# Fitting a minibinder to a Nocardioides nucleotidyl transferase domain

How does a small protein cover exposed leucines and aromatic rings when acidic and basic side chains lie right beside them? Burying greasy surface is usually favorable, but stripping water from an unpaired charge is costly. That is the problem at this site on a polymerase nucleotidyl transferase domain-containing protein from Nocardioides.

Target: MTGKRARVLEPETFSGAGPRAEALLRHRDEVLDVVQSYGGRDVHVFGSVARGTDHDGSDIDLVFFEDRPVSLLASLWMHRQLNEILGASVDVFAAGELPPRTLDAIAPDAVLL

Starting 94-residue minibinder: DKDIELARKLVAQLIYRHFRRFFKLEPYGFEDDFTEALEKAMKKLSKEAKEYPGEPFAEPIKKYITAIEKILEESKNGSPEDIYKKMMKLLEEQ

The two are predicted to dock like this:
């Protein structure tokens, strides 16, 4: 039992120890459910939380992928729900609405939630 | 009134997200004009709000957007920070 715990989660999913990382991990399933309810998938963390440099004042930066454009109203509702769940400033972006240069610049930081 | 408060919150969130998008993505090469991009987003919100006839907040949203568009027109040479502060002050006074 001891020492043989599966390591699947570490190499394939986001992990972190800062206060925003801990909040995000505590509410991971709830965050994924909200994004999915608006048609998003494959939520990635970027920015300070993904780099492991987050602190109490840090934003939580998320990007998700969608097959169809998410309406502006849906995006605003999603953003409100995520801020409420995480108790922090959350910036959530739809990948399809970002300029390709912006996505390319985010990609090195991005980690699957 | 819950519908007016909801409309105010949605408009405030749009402005906040746009302000955050501008500064969050600027280091990644985001170069869109802040005022023009926000005007487009506000137009989209107004149009989408009309398409949800079961939602009573469409008319309050339109009124907030009209007032804020006036601020954007008057503040074309202002910094995004100053414009953001003016818009948020307007929303607090409502």
């Amino acid at each position: 039992m001891t020492g043989k715990r599966a390591r699947v989660l570490e190499p394939e999913t986001f992990s972190g120890a800062g206060p925003r990382a801990e909040a995000l991990l505590r509410h991971r399933d709830e965050v994924l459910d909200v994004v999915q309810s608006y048609g998003g998938r494959d939520v990635h963390v970027f920015g300070s939380v993904a780099r492991g440099t987050d602190h109490d004042g840090s934003d939580i930066d998320l990007v998700f992928f969608e097959d169809r454009p998410v309406s502006l109203l849906a995006s605003l509702w999603m953003h409100r729900q995520l801020n409420e769940i995480l108790g922090a400033s959350v910036d959530v972006f739809a990948a399809g609405e970002l300029p390709p240069r912006t996505l390319d610049a985010i990609a090195p930081d991005a980690v699957l939630l | 009134d819950k519908d007016i408060e909801l409309a105010r919150k949605l408009v405030a969130q749009l402005i906040y997200r746009h302000f955050r998008r501008f500064f969050k993505l600027e280091p990644y090469g985001f170069e869109d004009d802040f005022t023009e991009a926000l005007e487009k987003a506000m137009k989209k919100l107004s149009k989408e709000a009309k398409e949800y006839p079961g939602e009573p907040f469409a008319e309050p949203i339109k009124k907030y957007i009209t007032a804020i568009e006036k601020i954007l027109e008057e503040s074309k040479n202002g910094s995004p920070e100053d414009i953001y502060k003016k818009m948020m002050k307007l929303l607090e006074e409502q």

Every structure and binding outcome here is computed, not measured. Replacements are always in the binder, and each design is built on and compared with the best design so far.

## Design 1: p.Leu45Tyr/p.Tyr52Phe

Q: Does p.Leu45Tyr/p.Tyr52Phe cost us anything in predicted binding?

A: Yes, a great deal. Binder Leu45, in helix 2, originally rests against target Leu73 and Leu76, while loop residue Tyr52 also covers Leu73. The variant cannot be placed reliably. Tyrosine may crowd position 45, but neither replacement is tested alone.

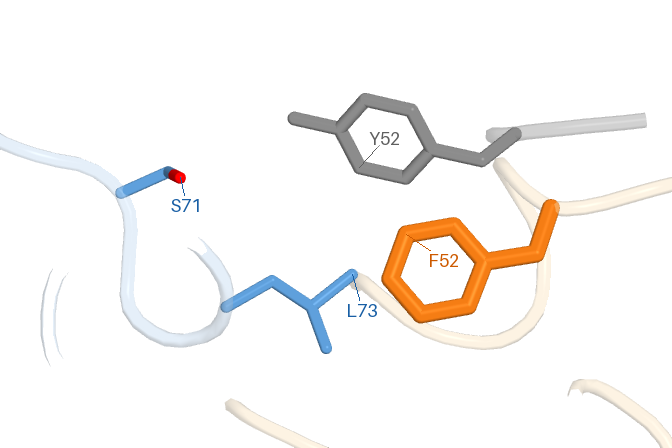
Binder p.Tyr52Phe overlaid on the earlier pose by target Ser71 and Leu73, with the old side chain gray, the new orange and the target blue. Each close-up shows one of several predicted models, with close polar atoms joined by dashes; the discussion ignores those that don't recur across predictions.

## Design 2: p.Leu14Met/p.Ala41Tyr

Q: Is p.Leu14Met/p.Ala41Tyr expected to enhance or reduce affinity?

A: It is expected to reduce it. Binder Met14, in helix 1, still meets target Leu72 and Leu76, and the larger residue 41 now presses on Leu72. However, binder Leu6 loses its packing against target Trp77, suggesting that helix 1 shifts.

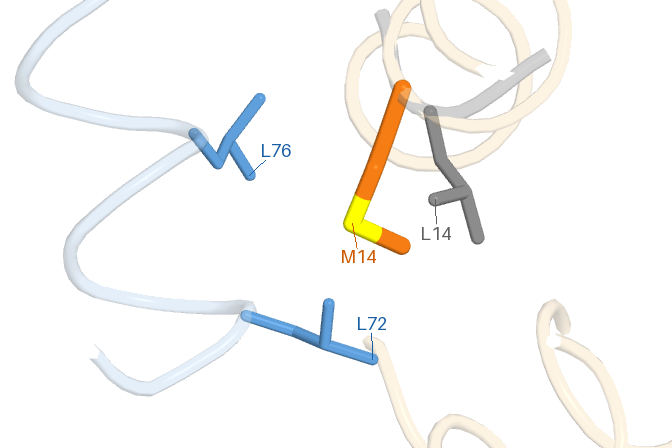
Binder p.Leu14Met with target Leu72 and Leu76.

## Design 3: p.Tyr28Leu/p.Glu48Asp

Q: Does the p.Tyr28Leu/p.Glu48Asp variant hold onto the target as well as before?

A: No, it is predicted to hold on less well. In the binder's loop, Leu28 keeps target Ala105 but loses Ile106. Binder Asp48 preserves the hydrogen bonds to the backbone of target Leu72 and Leu73, yet stops packing against Ser71 and Leu72. Both smaller side chains may simply cover too little.

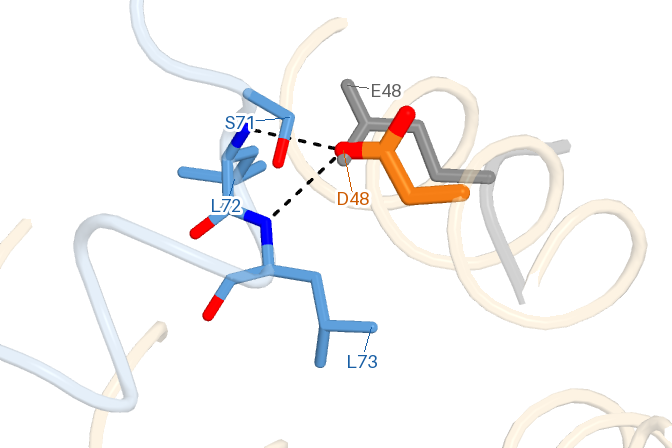
Binder p.Glu48Asp with target Ser71, Leu72 and Leu73.

## Design 4: p.Phe57Tyr

Q: Would p.Phe57Tyr strengthen the binder's grip?

A: No, predicted binding stays roughly where it was. This helix 3 residue keeps target Leu73 and adds packing and a hydrogen bond with Trp77. Meanwhile, binder Arg21 loses its hydrogen bond to the backbone of target Glu97, perhaps cancelling the gain. Phe57 stays.

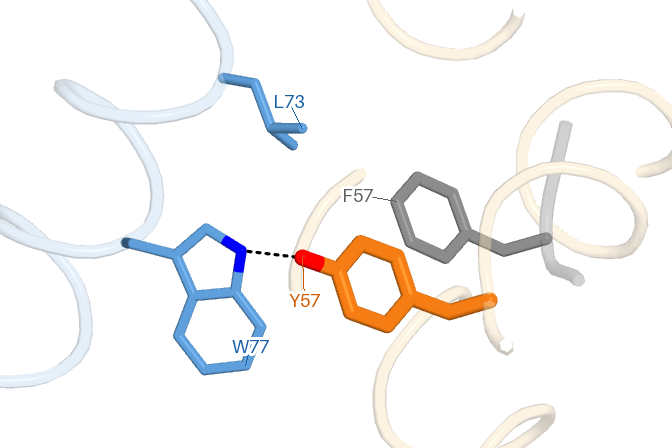
Binder p.Phe57Tyr with target Leu73 and Trp77.

## Design 5: p.Phe30Leu/p.Ala49Gly/p.Tyr52Ile

Q: Judge p.Phe30Leu/p.Ala49Gly/p.Tyr52Ile: does predicted binding drop?

A: Yes, sharply, and no dependable complex emerges. Of the original residues, only Tyr52 makes substantial contact, with target Leu73. Losing that ring could matter, as could putting flexible glycine into helix 2.

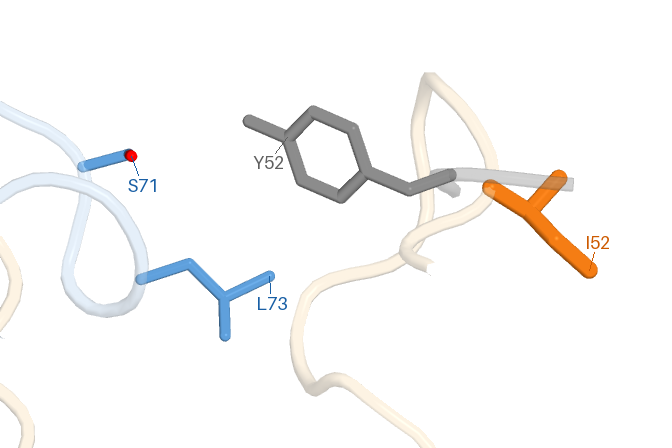
Binder p.Tyr52Ile overlaid on the earlier pose, with target Ser71 and Leu73.

## Design 6: p.Arg20Ala/p.Lys24Leu/p.Leu25Tyr

Q: Evaluate p.Arg20Ala/p.Lys24Leu/p.Leu25Tyr: better binder, worse or equivalent?

A: Worse, by prediction. Beforehand, binder Arg20 and Lys24 form salt bridges to the target's Asp59, Asp61 and Asp91 cluster, and binder Leu25 lies against target Phe93 and Thr102. The new arrangement is uncertain, but removing both positive charges plausibly leaves those acids without partners.

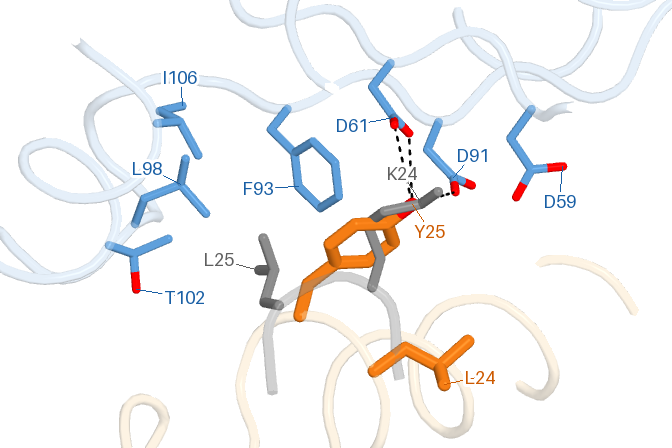
Binder p.Lys24Leu/p.Leu25Tyr with target residues including Asp59, Asp61, Asp91 and Phe93.

## Design 7: p.Gln13Asp

Q: Does p.Gln13Asp cost us any binding?

A: No, it gains predicted binding. Binder Gln13, in helix 1, touches target Leu76 and hydrogen-bonds to His79. Aspartate trades those contacts for a salt bridge with target Arg80, so pairing this charge appears to be worth more. The replacement is carried forward.

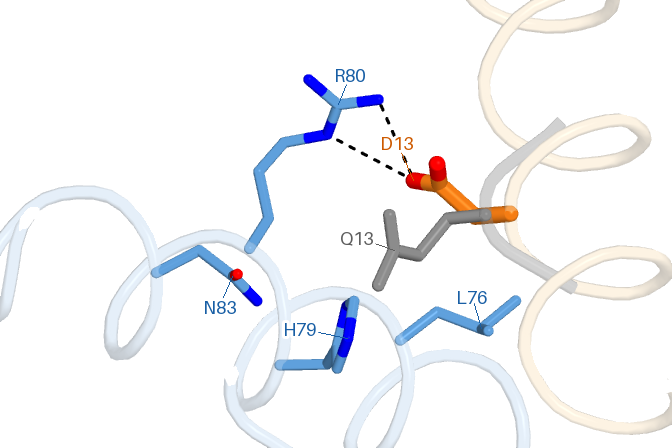
Binder p.Gln13Asp with target Leu76, His79, Arg80 and Asn83.

## Design 8: p.Lys9Glu

Q: Is p.Lys9Glu expected to be affinity-enhancing or affinity-reducing?

A: It is expected to be neither. A positive charge near target Arg80 gives way to a salt bridge, which looks attractive. But binder Asp13 already pairs with that arginine, and binder Leu10 and Leu14 lose some packing, either of which might limit the benefit. Lys9 stays.

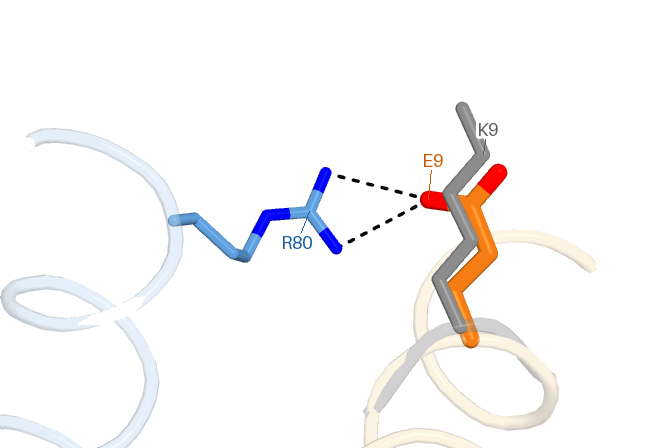
Binder p.Lys9Glu with target Arg80.

## Design 9: p.Leu14Phe/p.Tyr16Phe/p.Ala41Asp

Q: Does p.Leu14Phe/p.Tyr16Phe/p.Ala41Asp hold on as well as before?

A: Yes, about as well in the model. Binder Phe14 keeps target Leu72 and Leu76, binder Phe16 gives up the hydrogen bond to target Ser89, and binder Asp41 leans on Leu72. An aromatic ring seems tolerable at position 14 in this company. None of these is kept.

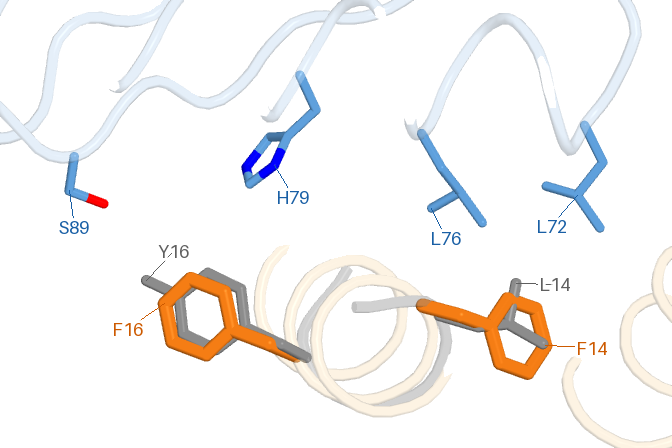
Binder p.Leu14Phe/p.Tyr16Phe with target Leu72, Leu76, His79 and Ser89.

## Design 10: p.Lys9Ile/p.Arg21Tyr/p.Tyr52Trp

Q: Would p.Lys9Ile/p.Arg21Tyr/p.Tyr52Trp strengthen the grip?

A: No, it weakens the modelled grip. Position 9 lets go of target Arg80, while position 52 still covers target Leu73. Binder Tyr21 stays against target Phe93 but lacks arginine's salt bridge to Glu97, one possible contributor to the decline.

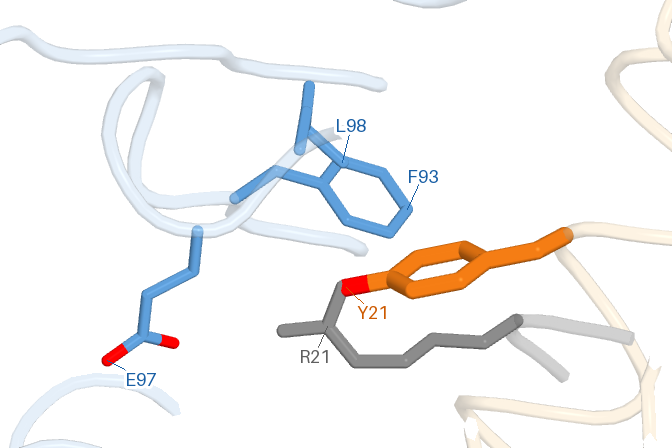
Binder p.Arg21Tyr with target Phe93, Glu97 and Leu98.

## Design 11: p.Leu14Ile/p.Glu48Lys

Q: Judge p.Leu14Ile/p.Glu48Lys: does computed binding drop?

A: Yes, steeply, leaving the binder's placement unresolved. Binder Glu48 ordinarily hydrogen-bonds to the backbone of target Leu72 and Leu73, at the start of a helix. Such sites suit a carboxylate, and lysine cannot accept those bonds. Isoleucine's branching at position 14 may also contribute.

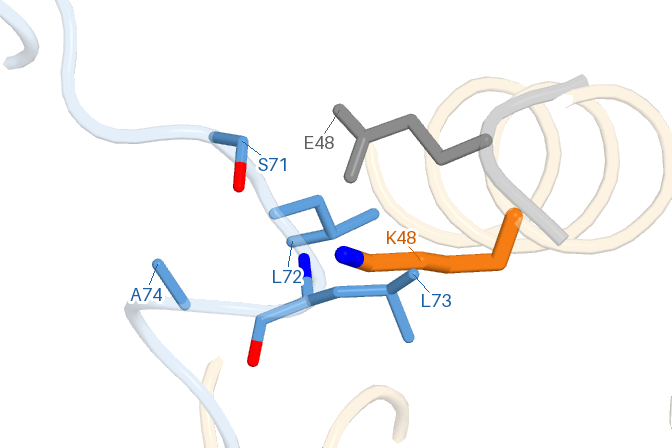
Binder p.Glu48Lys overlaid on the earlier pose, with target Ser71, Leu72, Leu73 and Ala74.

## Design 12: p.Leu14Lys

Q: Evaluate p.Leu14Lys: better binder, worse or equivalent?

A: A far worse predicted binder, with no trustworthy bound structure. Binder Leu14 nestles against target Leu72 and Leu76, so lysine would probably have to bury its charge among hydrocarbons.

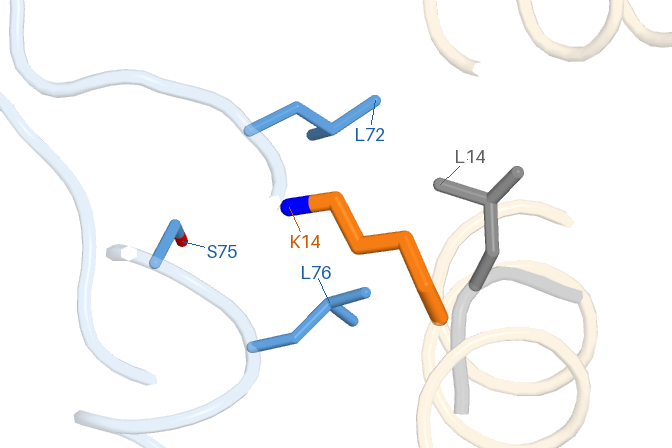
Binder p.Leu14Lys with target Leu72, Ser75 and Leu76.

## Design 13: p.Asp13Glu/p.Leu14Arg/p.Ala41Val

Q: Does p.Asp13Glu/p.Leu14Arg/p.Ala41Val cost us anything?

A: Yes, much predicted binding is lost. Binder Glu13 still pairs with target Arg80, and binder Val41 makes no lasting contact. Binder Arg14 reaches target Glu97 but abandons Leu76. Charge beside the leucines is again a suspect, though not isolated here.

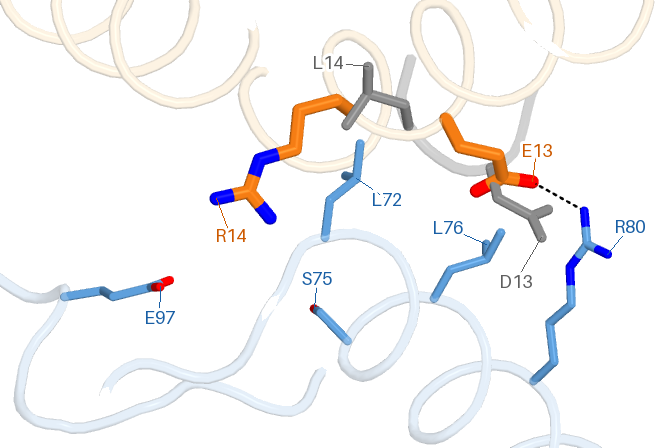
Binder p.Asp13Glu/p.Leu14Arg with target Leu72, Ser75, Leu76, Arg80 and Glu97.

## Design 14: p.Lys24Tyr/p.Leu25Met/p.Ile61Met

Q: Is p.Lys24Tyr/p.Leu25Met/p.Ile61Met expected to enhance or reduce affinity?

A: It is expected to enhance it. Binder Met25 keeps target Phe93 and exchanges Thr102 for Phe46, while binder Met61 newly reaches target Leu73 from helix 3. Position 24 loses its salt bridges, but binder Arg20 picks up target Asp61. The flexible methionines' packing may outweigh the loss. All three are carried forward.

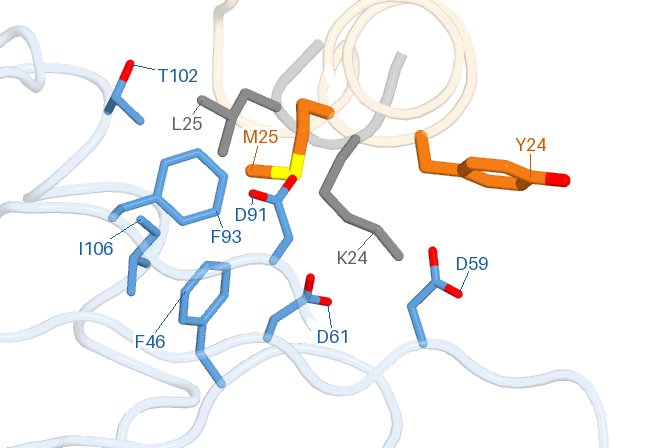
Binder p.Lys24Tyr/p.Leu25Met with target residues including Phe46, Asp59, Asp61 and Phe93.

## Design 15: p.Leu14Phe/p.Leu45Thr

Q: Does p.Leu14Phe/p.Leu45Thr hold on as well as before?

A: No, its predicted hold is far weaker and its position unclear. Binder Leu45 spans target Leu72, Leu73 and Leu76 beforehand. Since Phe14 is tolerated in design 9, the small, polar threonine is the likelier cause.

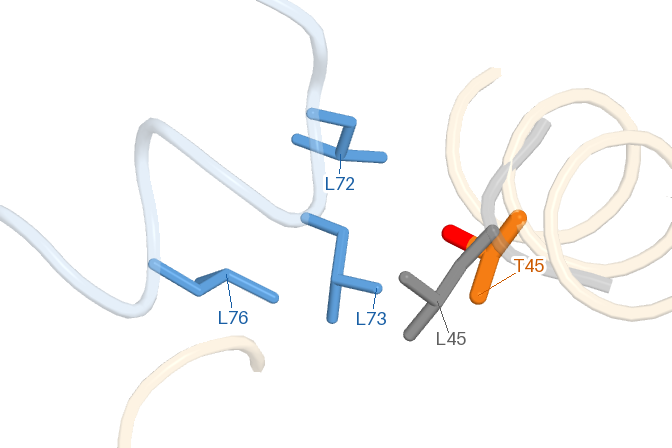
Binder p.Leu45Thr overlaid on the earlier pose, with target Leu72, Leu73 and Leu76.

## Design 16: p.Tyr24Lys/p.Ala49Val

Q: Would p.Tyr24Lys/p.Ala49Val strengthen the grip?

A: Yes, it strengthens predicted binding. Where tyrosine has no stable partner, the restored Lys24 forms salt bridges with target Asp59, Asp61 and Asp91, partly taking over from binder Arg20. Binder Val49 makes no consistent target contact, though it could help through the fold. Both are kept.

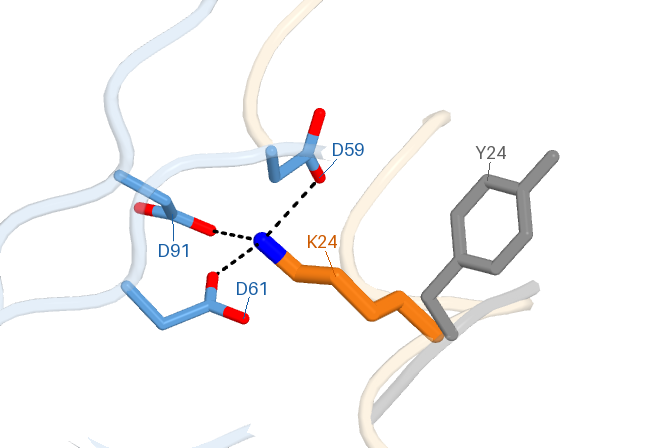
Binder p.Tyr24Lys with target Asp59, Asp61 and Asp91.

## The resulting binder

Design 16 is the overall best and is predicted to bind far better than the start. Its net change is p.Gln13Asp/p.Leu25Met/p.Ala49Val/p.Ile61Met.

Final sequence: DKDIELARKLVADLIYRHFRRFFKMEPYGFEDDFTEALEKAMKKLSKEVKEYPGEPFAEPMKKYITAIEKILEESKNGSPEDIYKKMMKLLEEQ

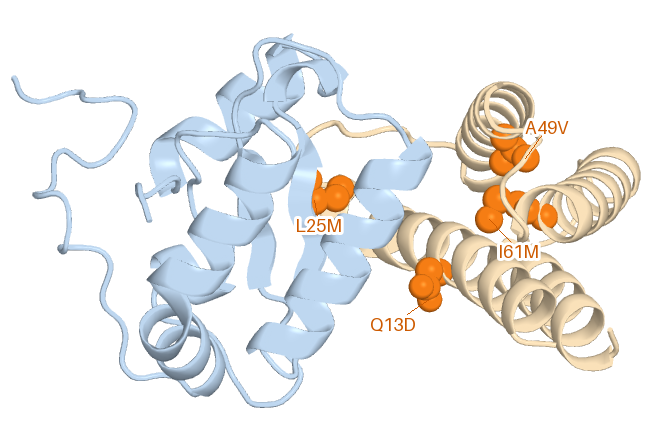
The final complex, with the target pale blue, the binder pale orange and side chains that differ from the start as orange spheres.

## What this target wants

The predictions favor nonpolar cover for target Leu72, Leu73 and Leu76, supplied by binder Leu14, Leu45 and Met61, with binder Glu48 hydrogen-bonding to the adjacent backbone. Binder Met25 and Tyr28 cover another patch around target Phe46, Phe93 and Ile106.

Around these patches, they favor complementary charges: aspartate at binder position 13 for target Arg80, and basic residues at 20, 21 and 24 facing the target's acids.

The clearest thing to avoid is a positive charge at binder position 14. Combined replacements also caution against tyrosine or threonine at 45, shortening or reversing the charge of Glu48, replacing Tyr52, and removing the charges at 20 and 24 together.